Q: The target is a Streptomyces response regulator of the OmpR family, and the binder is a 94-residue helical minibinder. Which surface does the binder cover?
Target sequence: MLVVGDLALDEENRRARRGGVWIRLTATEFELLRFLMRNPGRVLSKAQILDRVWNYDVSRRVNLVEIYISYVRRKIDTGGEPLIHTRRGAGYVFKPGESVIPAFRSPKADEGPDTD
Starting binder sequence: SEEEALKLFLKEAKKIVSLMRKAFKEFVKVSKKDRKKAKEIFRKMKRAKDAHLVLVARYVSFAKKSEKLYNAMYDVQKFLEDRLDFAERFLKNQ

Predicted starting complex, target first:
Amino acid sequence: MLVVGDLALDEENRRARRGGVWIRLTATEFELLRFLMRNPGRVLSKAQILDRVWNYDVSRRVNLVEIYISYVRRKIDTGGEPLIHTRRGAGYVFKPGESVIPAFRSPKADEGPDTD
Amino acid sequence: SEEEALKLFLKEAKKIVSLMRKAFKEFVKVSKKDRKKAKEIFRKMKRAKDAHLVLVARYVSFAKKSEKLYNAMYDVQKFLEDRLDFAERFLKNQ
Repeated sequence: MLVVGDLALDEENRRARRGGVWIRLTATEFELLRFLMRNPGRVLSKAQILDRVWNYDVSRRVNLVEIYISYVRRKIDTGGEPLIHTRRGAGYVFKPGESVIPAFRSPKADEGPDTD
Repeated sequence: SEEEALKLFLKEAKKIVSLMRKAFKEFVKVSKKDRKKAKEIFRKMKRAKDAHLVLVARYVSFAKKSEKLYNAMYDVQKFLEDRLDFAERFLKNQ
């Protein structure tokens, strides 16, 4: 199993484990999370994530990284402190023990006022 | 508006889901009998996922303000990827 911080990734069954709880992942969520976990502490740009995780021709039209990061965060953050952090203008980093970063906000996960 | 975006997304998403459901049924039917045909159907299944990605990109800004749209995008993504994952694993194990 791939382990970074308190998160373990089971590549055979495309699921993660955190705090004794198993978390099922879709194929795309798994690839995204694995790529981040294989590069702990390194900022990965949206372009790097797109090239590694999605079909090149489809990704040319659309930046999907933010919503898929949100999907993964929603699944893995229920077990502890946030693990995926946004580096504004540069990309995303997997780094246990770092402070919370408000990146993509789902409608019901937004706990602060919008500042525009 | 978020309500209009949801309606438009769901209208197009229904077409994509229908195409995937039909293609997956055909994949299961032929997968042990005709590997070449199964691979052709798998490519159609991948195109359905690509169409969904384009659709998500078109409306993703509205998903920040609409839990219904956010969840609809996720549910369709899960439906498509589960079937693609099954087909991919089957083809790798032959």

A: Proteins of this family control genes by binding DNA. Helices 2 and 3 of the binder lie against the target's helices around L64, I67, Y68 and Y71, a greasy and aromatic strip edged by R14, R61 and R74, with the T26 to T28 stretch alongside. These structures and all the outcomes below are computed, not measured, and may not reflect real binding.

Q: Start with D50->E + K65->V + R89->K. On helix 2, D50 only grazes target V58 and K65 touches nothing; on helix 3, R89 sits near R14, positive beside positive. Is this variant predicted to bind better or worse than the template?

A: Far worse than the template, by prediction, so the starting design stays. E50 now sits near target D57, and repulsion between the two acids may contribute. V65 and K89 make no steady contact, so the loss can't be pinned on one mutation.

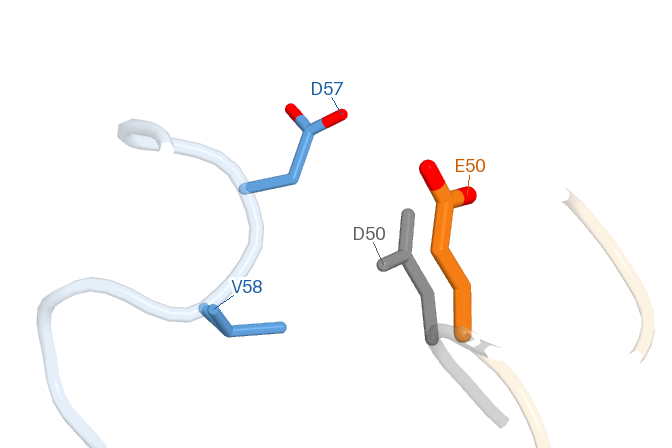
Close-up of D50->E, old side chain gray and new one orange, with target residues D57 and V58 in blue. These views use one predicted model apiece and draw its polar contacts as dashes; the discussion ignores those that don't recur across predictions.

Q: Next, V56->A + E81->R. V56 on helix 2 rests against L64; E81 on helix 3 hydrogen-bonds T26 and T28 and the backbone of A27 and T28. Does this hurt predicted binding?

A: Yes, a large predicted loss; the template is unchanged. The model finds no trustworthy placement, so there are no new contacts to read. Arginine brings the opposite charge to a spot where an acid was well bonded, a plausible cause, but alanine's smaller side chain could matter too.

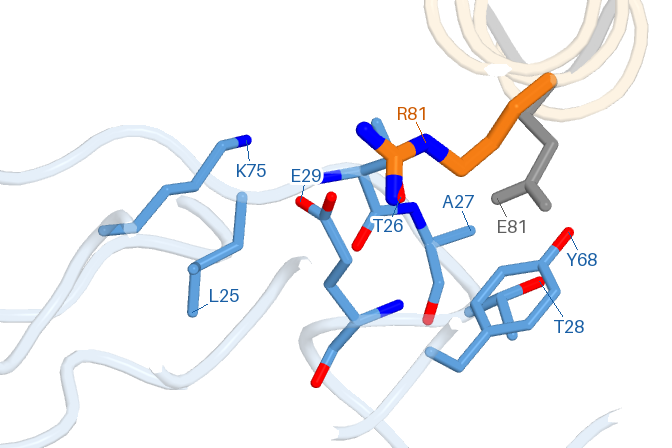
Close-up of E81->R, laid onto the earlier design's pose, with target residues T26, A27, T28 and Y68 among those drawn.

Q: My colleague thinks L53->I + S66->K is predicted to bind more poorly than the template. L53 on helix 2 nestles among W54, V58, L64 and Y68; S66, in a loop, touches nothing steadily. Is that true?

A: Your colleague is right, according to the model: predicted binding falls sharply, and the template stays. The placement is again unreliable. Isoleucine is as greasy as leucine but branches differently, so shape may matter at 53, though K66 came along with it.

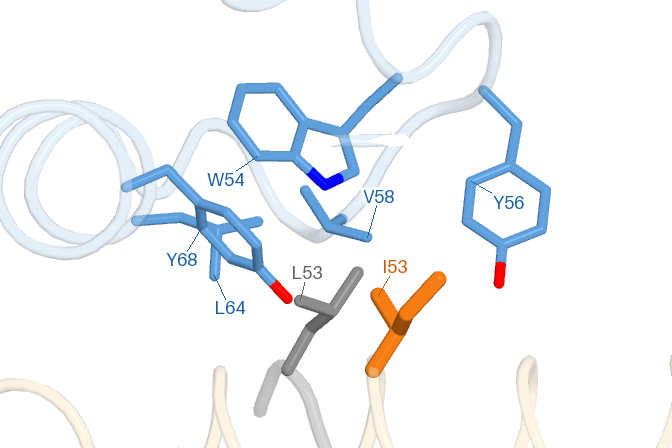
Close-up of L53->I, with target residues W54, Y56, V58, L64 and Y68.

Q: Should D50->N + S61->E + E81->D be avoided? D50 grazes V58, S61 on helix 2 has no steady contact, and E81 holds T26 and T28 as before.

A: No, binding is predicted to improve, and this variant becomes the template. D81 keeps its hydrogen bonds to T26 and T28 and also touches A27. N50 just brushes Y56, while E61 ends up near target E66, an acid beside an acid. Y70 gains a backbone hydrogen bond to Y71. The shorter acid evidently still suits position 81, but the three mutations share the credit.

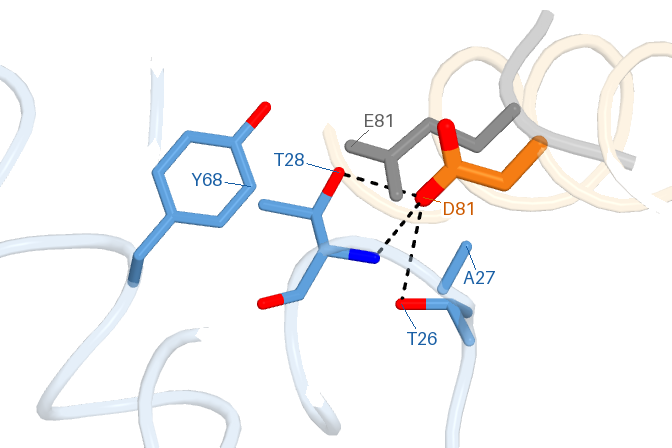
Close-up of E81->D, with target residues T26, A27, T28 and Y68.

Q: Does K49->Y + E67->Q + D85->R represent a predicted improvement? K49 on helix 2 hydrogen-bonds T28; on helix 3, E67 pairs with R74 and D85 with R14, both as salt bridges.

A: No, a steep predicted regression, and the template holds. The new pose can't be trusted. The likeliest reason is charge: R85 would set a positive side chain against R14 where an acid used to pair with it. The other two mutations may add to the loss.

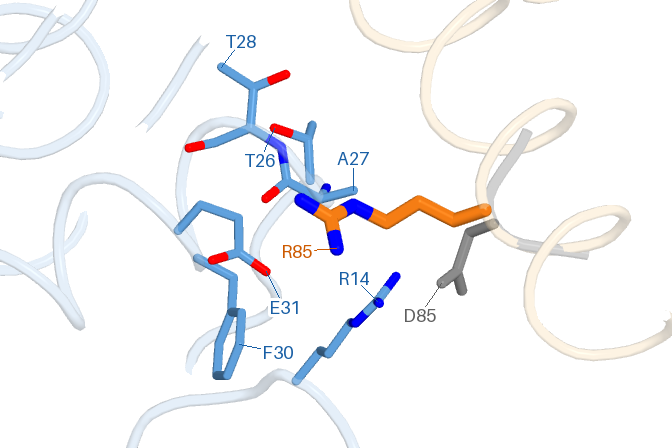
Close-up of D85->R, laid onto the earlier design's pose, with target residues R14, T26, A27 and T28 among those drawn.

Q: Is K65->R + E67->M + D81->G expected to bind better or worse than the template? K65 touches nothing steadily, E67 pairs with R74, and D81 bonds T26 and T28.

A: Much worse, the model expects, so nothing is carried forward. No dependable pose emerges. Methionine and glycine both lack the acid that made those contacts, which probably matters, although the trial doesn't separate them.

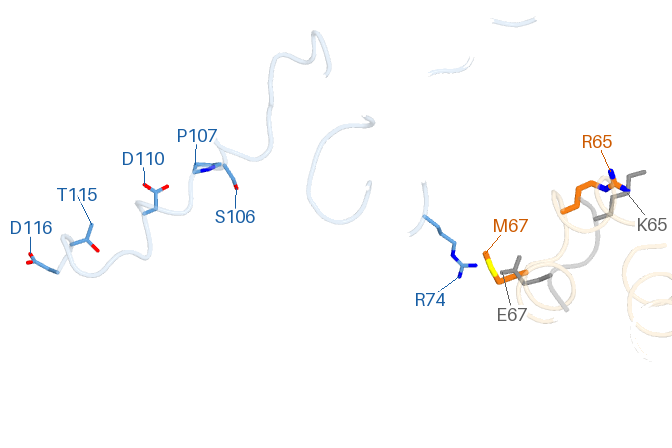
Close-up of E67->M and K65->R, with target residues R74, S106, P107 and D110 among those drawn.

Q: Does E67->Q + E88->V + R89->Q hurt predicted binding? All three are on helix 3: E67 pairs with R74, E88 with R14, and R89 hydrogen-bonds the backbone of E12 while sitting near R14.

A: Yes, it is predicted to bind worse, though without a collapse; the template stays. Q67 only skims R74, and V88 and Q89 have no steady partner. K49 picks up Y68 and M73 reaches I67, but that doesn't make up the difference. Losing the acids that face two arginines is the probable reason.

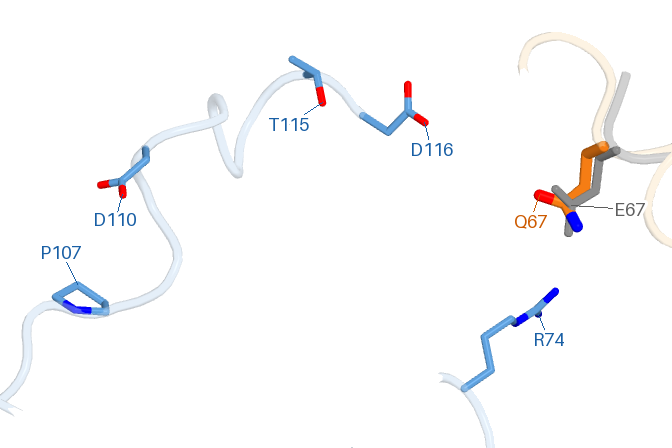
Close-up of E67->Q, with target residues R74, P107, D110, T115 and D116.

Q: Is my colleague right that R47->K + A57->V is predicted to bind more poorly? Both are on helix 2. R47 has no steady contact; A57 touches R61 and L64, and its backbone hydrogen-bonds N63.

A: Yes, and the predicted drop is large; the template remains. V57 still touches R61 and L64, but the backbone bond to N63 is gone, as is D81's bond to the backbone of T28. Valine's extra bulk may crowd this close spot. K47 touches nothing, so it is the less likely culprit.

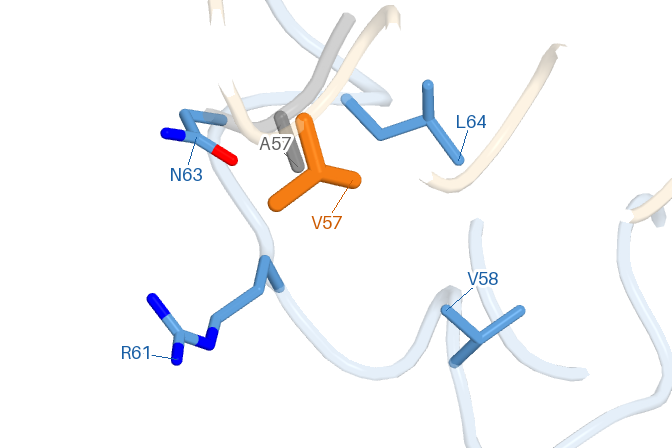
Close-up of A57->V, with target residues V58, R61, N63 and L64.

Q: Should V56->L + A57->V be avoided? V56 rests on L64, and A57 has the contacts just described.

A: Yes, a severe drop is predicted, and the template is kept. L56 still meets L64 and V57 still meets R61 and L64, but the binder shifts. The N63 bond disappears again, and L53 loses W54 and L64. Added bulk is the likely cause, from either residue or both.

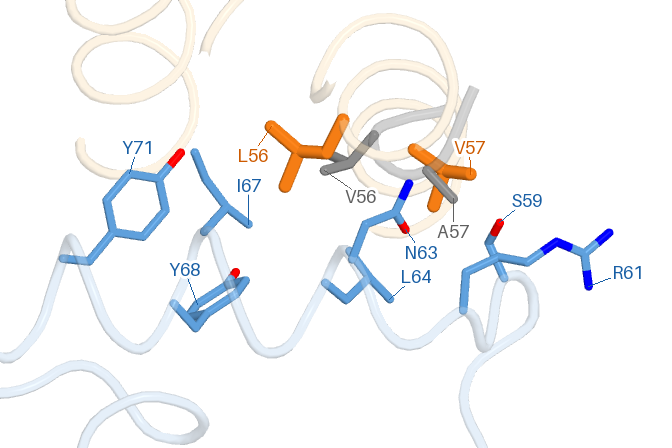
Close-up of A57->V and V56->L, with target residues R61, N63, L64 and I67 among those drawn.

Q: Does E61->K + N71->D represent a predicted improvement? E61 sits near target E66, and N71 on helix 3 lightly touches R74.

A: No, a predicted regression, so the template stands. D71 does form a salt bridge with R74, yet K61 finds no steady partner, and Y74 loses its contact with T26. On paper both charge changes look sensible, and the contacts don't explain the result.

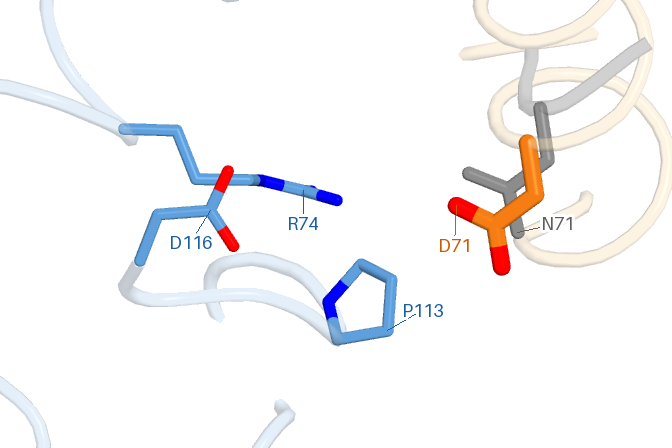
Close-up of N71->D, with target residues R74, P113 and D116.

Q: Is F9->Y + V54->D predicted to bind better or worse than the template? F9 on helix 1 touches nothing on the target; V54 on helix 2 only brushes R61.

A: Better, by prediction, and this becomes the new template. D54 forms a salt bridge with R61, and that pairing of opposite charges probably helps. It comes even as Y74 and Q77 let go of T26. Y9 still has no contact, though its share isn't isolated.

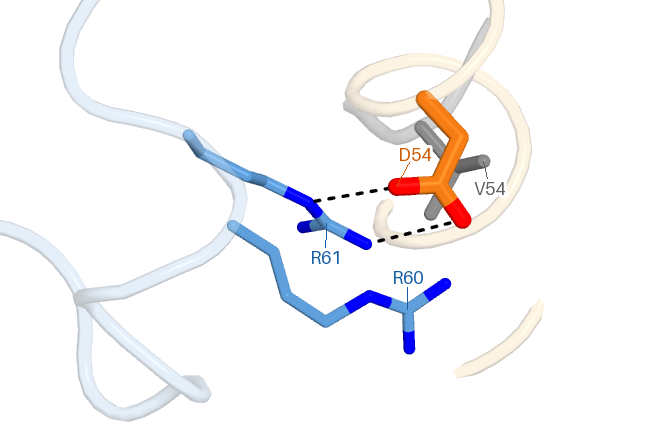
Close-up of V54->D, with target residues R60 and R61.

Q: Does R47->K + K78->E + F86->Y hurt predicted binding? R47 and F86 have no steady contact; K78 on helix 3 lies against T26.

A: Yes, binding is expected to weaken, and the template stays. E78 keeps T26 and adds a salt bridge with R24, and Q77 gains a hydrogen bond to E29. The contacts therefore look richer and don't account for the loss.

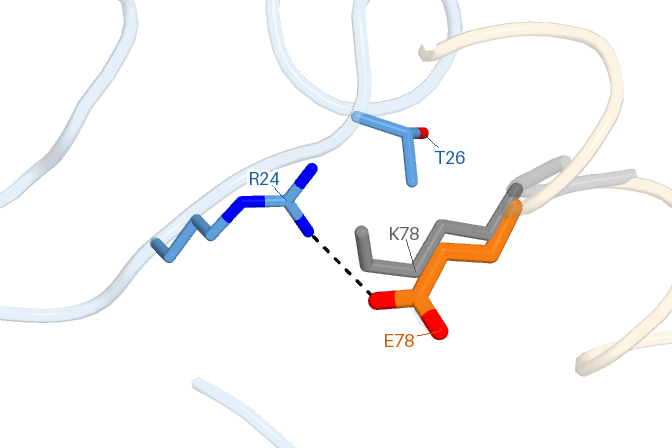
Close-up of K78->E in the variant with R47->K and F86->Y, with target residues R24 and T26.

Q: My colleague believes E2->L + K78->E is also predicted to bind more poorly than the template. E2 on helix 1 is away from the target, and K78 again touches T26. Do you agree?

A: Yes, the model predicts weaker binding, so the template is unchanged. E78 again reaches R24, as does D82, but K49 trades T28 for Y68 and Y70 loses its backbone bond to Y71. Those losses may matter; the new salt bridges evidently don't compensate.

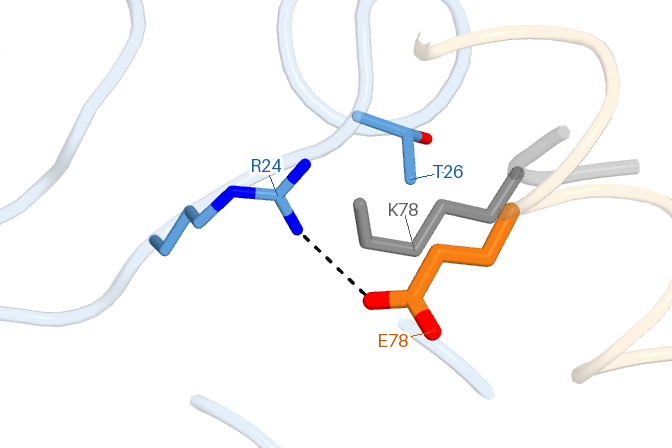
Close-up of K78->E in the variant with E2->L, with target residues R24 and T26.

Q: Should E2->L + V28->L + F42->L be avoided? None of the three, on helices 1 and 2, has a steady target contact.

A: Not necessarily; it's predicted to be neutral, and the template is kept. The new leucines don't touch the target either, which fits the flat result. It also hints that E2->L wasn't the main problem in the previous variant.

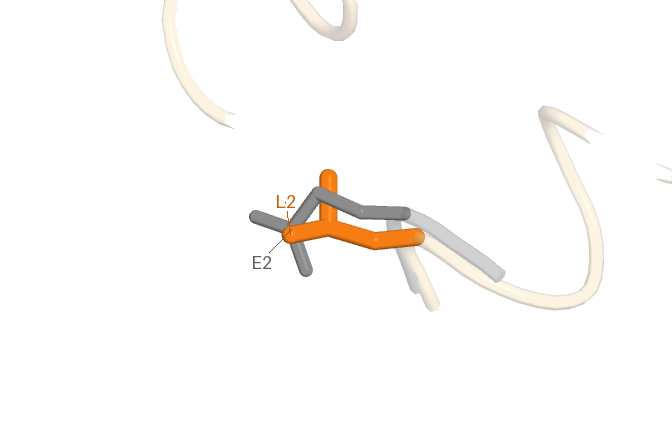
Close-up of E2->L, with no target residue close enough to be drawn.

Q: Does N50->Y + Y70->N represent a predicted improvement? N50's backbone now hydrogen-bonds R61. Y70 on helix 3 lies among I67, S70, Y71 and R74, and bonds S70 and Y71.

A: No, a drastic predicted regression; the template holds. No reliable pose is found. Asparagine lacks the broad aromatic ring that covered those residues, a likely cause, though a bulky Y50 may also interfere.

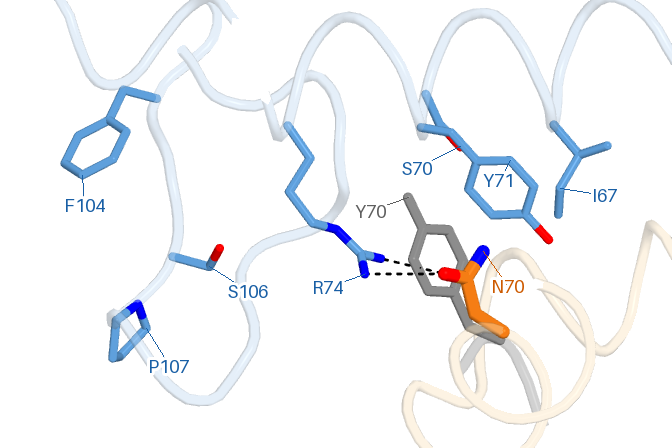
Close-up of Y70->N, with target residues I67, S70, Y71 and R74 among those drawn.

Q: Is S66->T + K78->F expected to bind better or worse than the template? S66 has no steady contact, and K78 touches T26.

A: Far worse, the model predicts, and the template stays. F78 still touches T26, T66 touches nothing, and Q77 even gains Y68. Nothing in the contacts explains so large a drop.

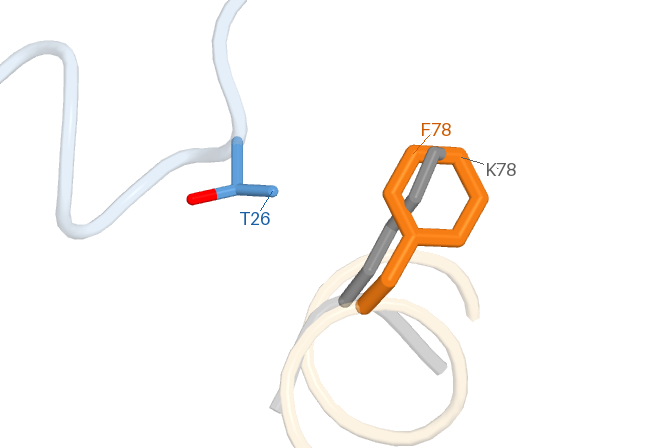
Close-up of K78->F, with target residue T26.

Q: Does A57->L + V60->E hurt predicted binding? A57 touches L64 and its backbone bonds N63; V60 on helix 2 sits against N63 and I67.

A: Yes, badly, by prediction, and the template survives. The pose is unreliable. Bulk at 57 and a charge beside greasy I67 are both plausible causes, and the trial can't divide the blame.

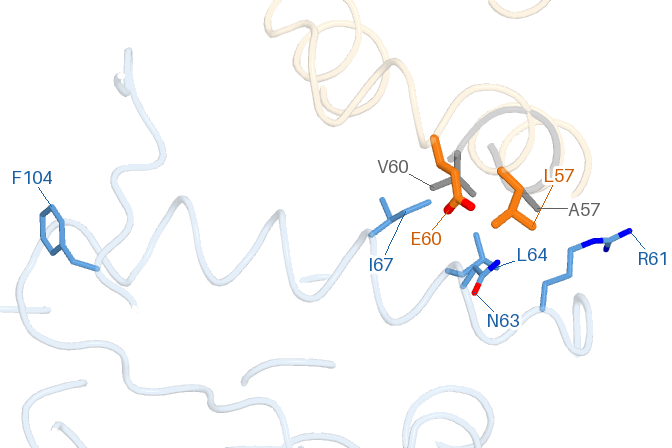
Close-up of A57->L and V60->E, with target residues R61, N63, L64, I67 and F104.

Q: So which design is best overall, by prediction?

A: The template set by F9->Y + V54->D, which also carries D50->N, S61->E and E81->D. It is predicted to bind far better than the starting design.
Final binder sequence: SEEEALKLYLKEAKKIVSLMRKAFKEFVKVSKKDRKKAKEIFRKMKRAKNAHLDLVARYVEFAKKSEKLYNAMYDVQKFLDDRLDFAERFLKNQ

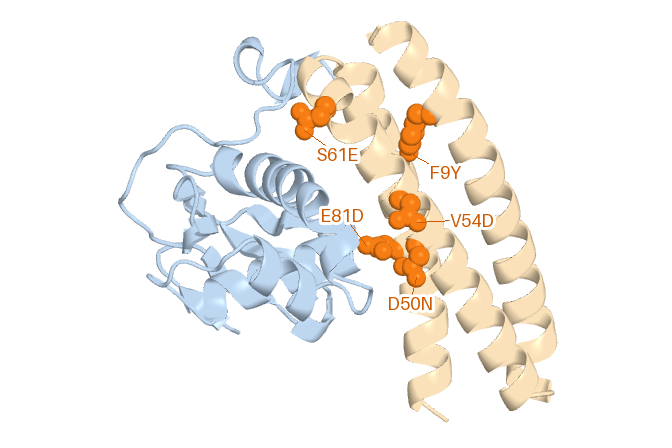
The whole final complex, target pale blue and binder pale orange, with side chains that differ from the start shown as orange spheres.

Q: What, then, does this target want from a binder?

A: The predictions favor a greasy helix 2 face, with L53, V56 and V60 against W54, L64, I67 and Y68, and a small A57 between them: every variant with a larger residue at 57 is predicted to fall far behind. On helix 3, they favor an aromatic Y70 over I67 and Y71. Around that core they favor acids facing arginines: D54 for R61, E67 for R74, and D85 and E88 for R14. Position 81 suits a short acid that can bond T26 and T28, and K78 is best left as lysine, since both glutamate and phenylalanine came with predicted losses. Position 50 seems to prefer a small, neutral asparagine. Avoid positive charge at 81 or 85, and don't count on an extra salt bridge to help, as those to R24 and the one from D71 show. Most of these mutations came in groups, so treat each lesson as a strong hint at most.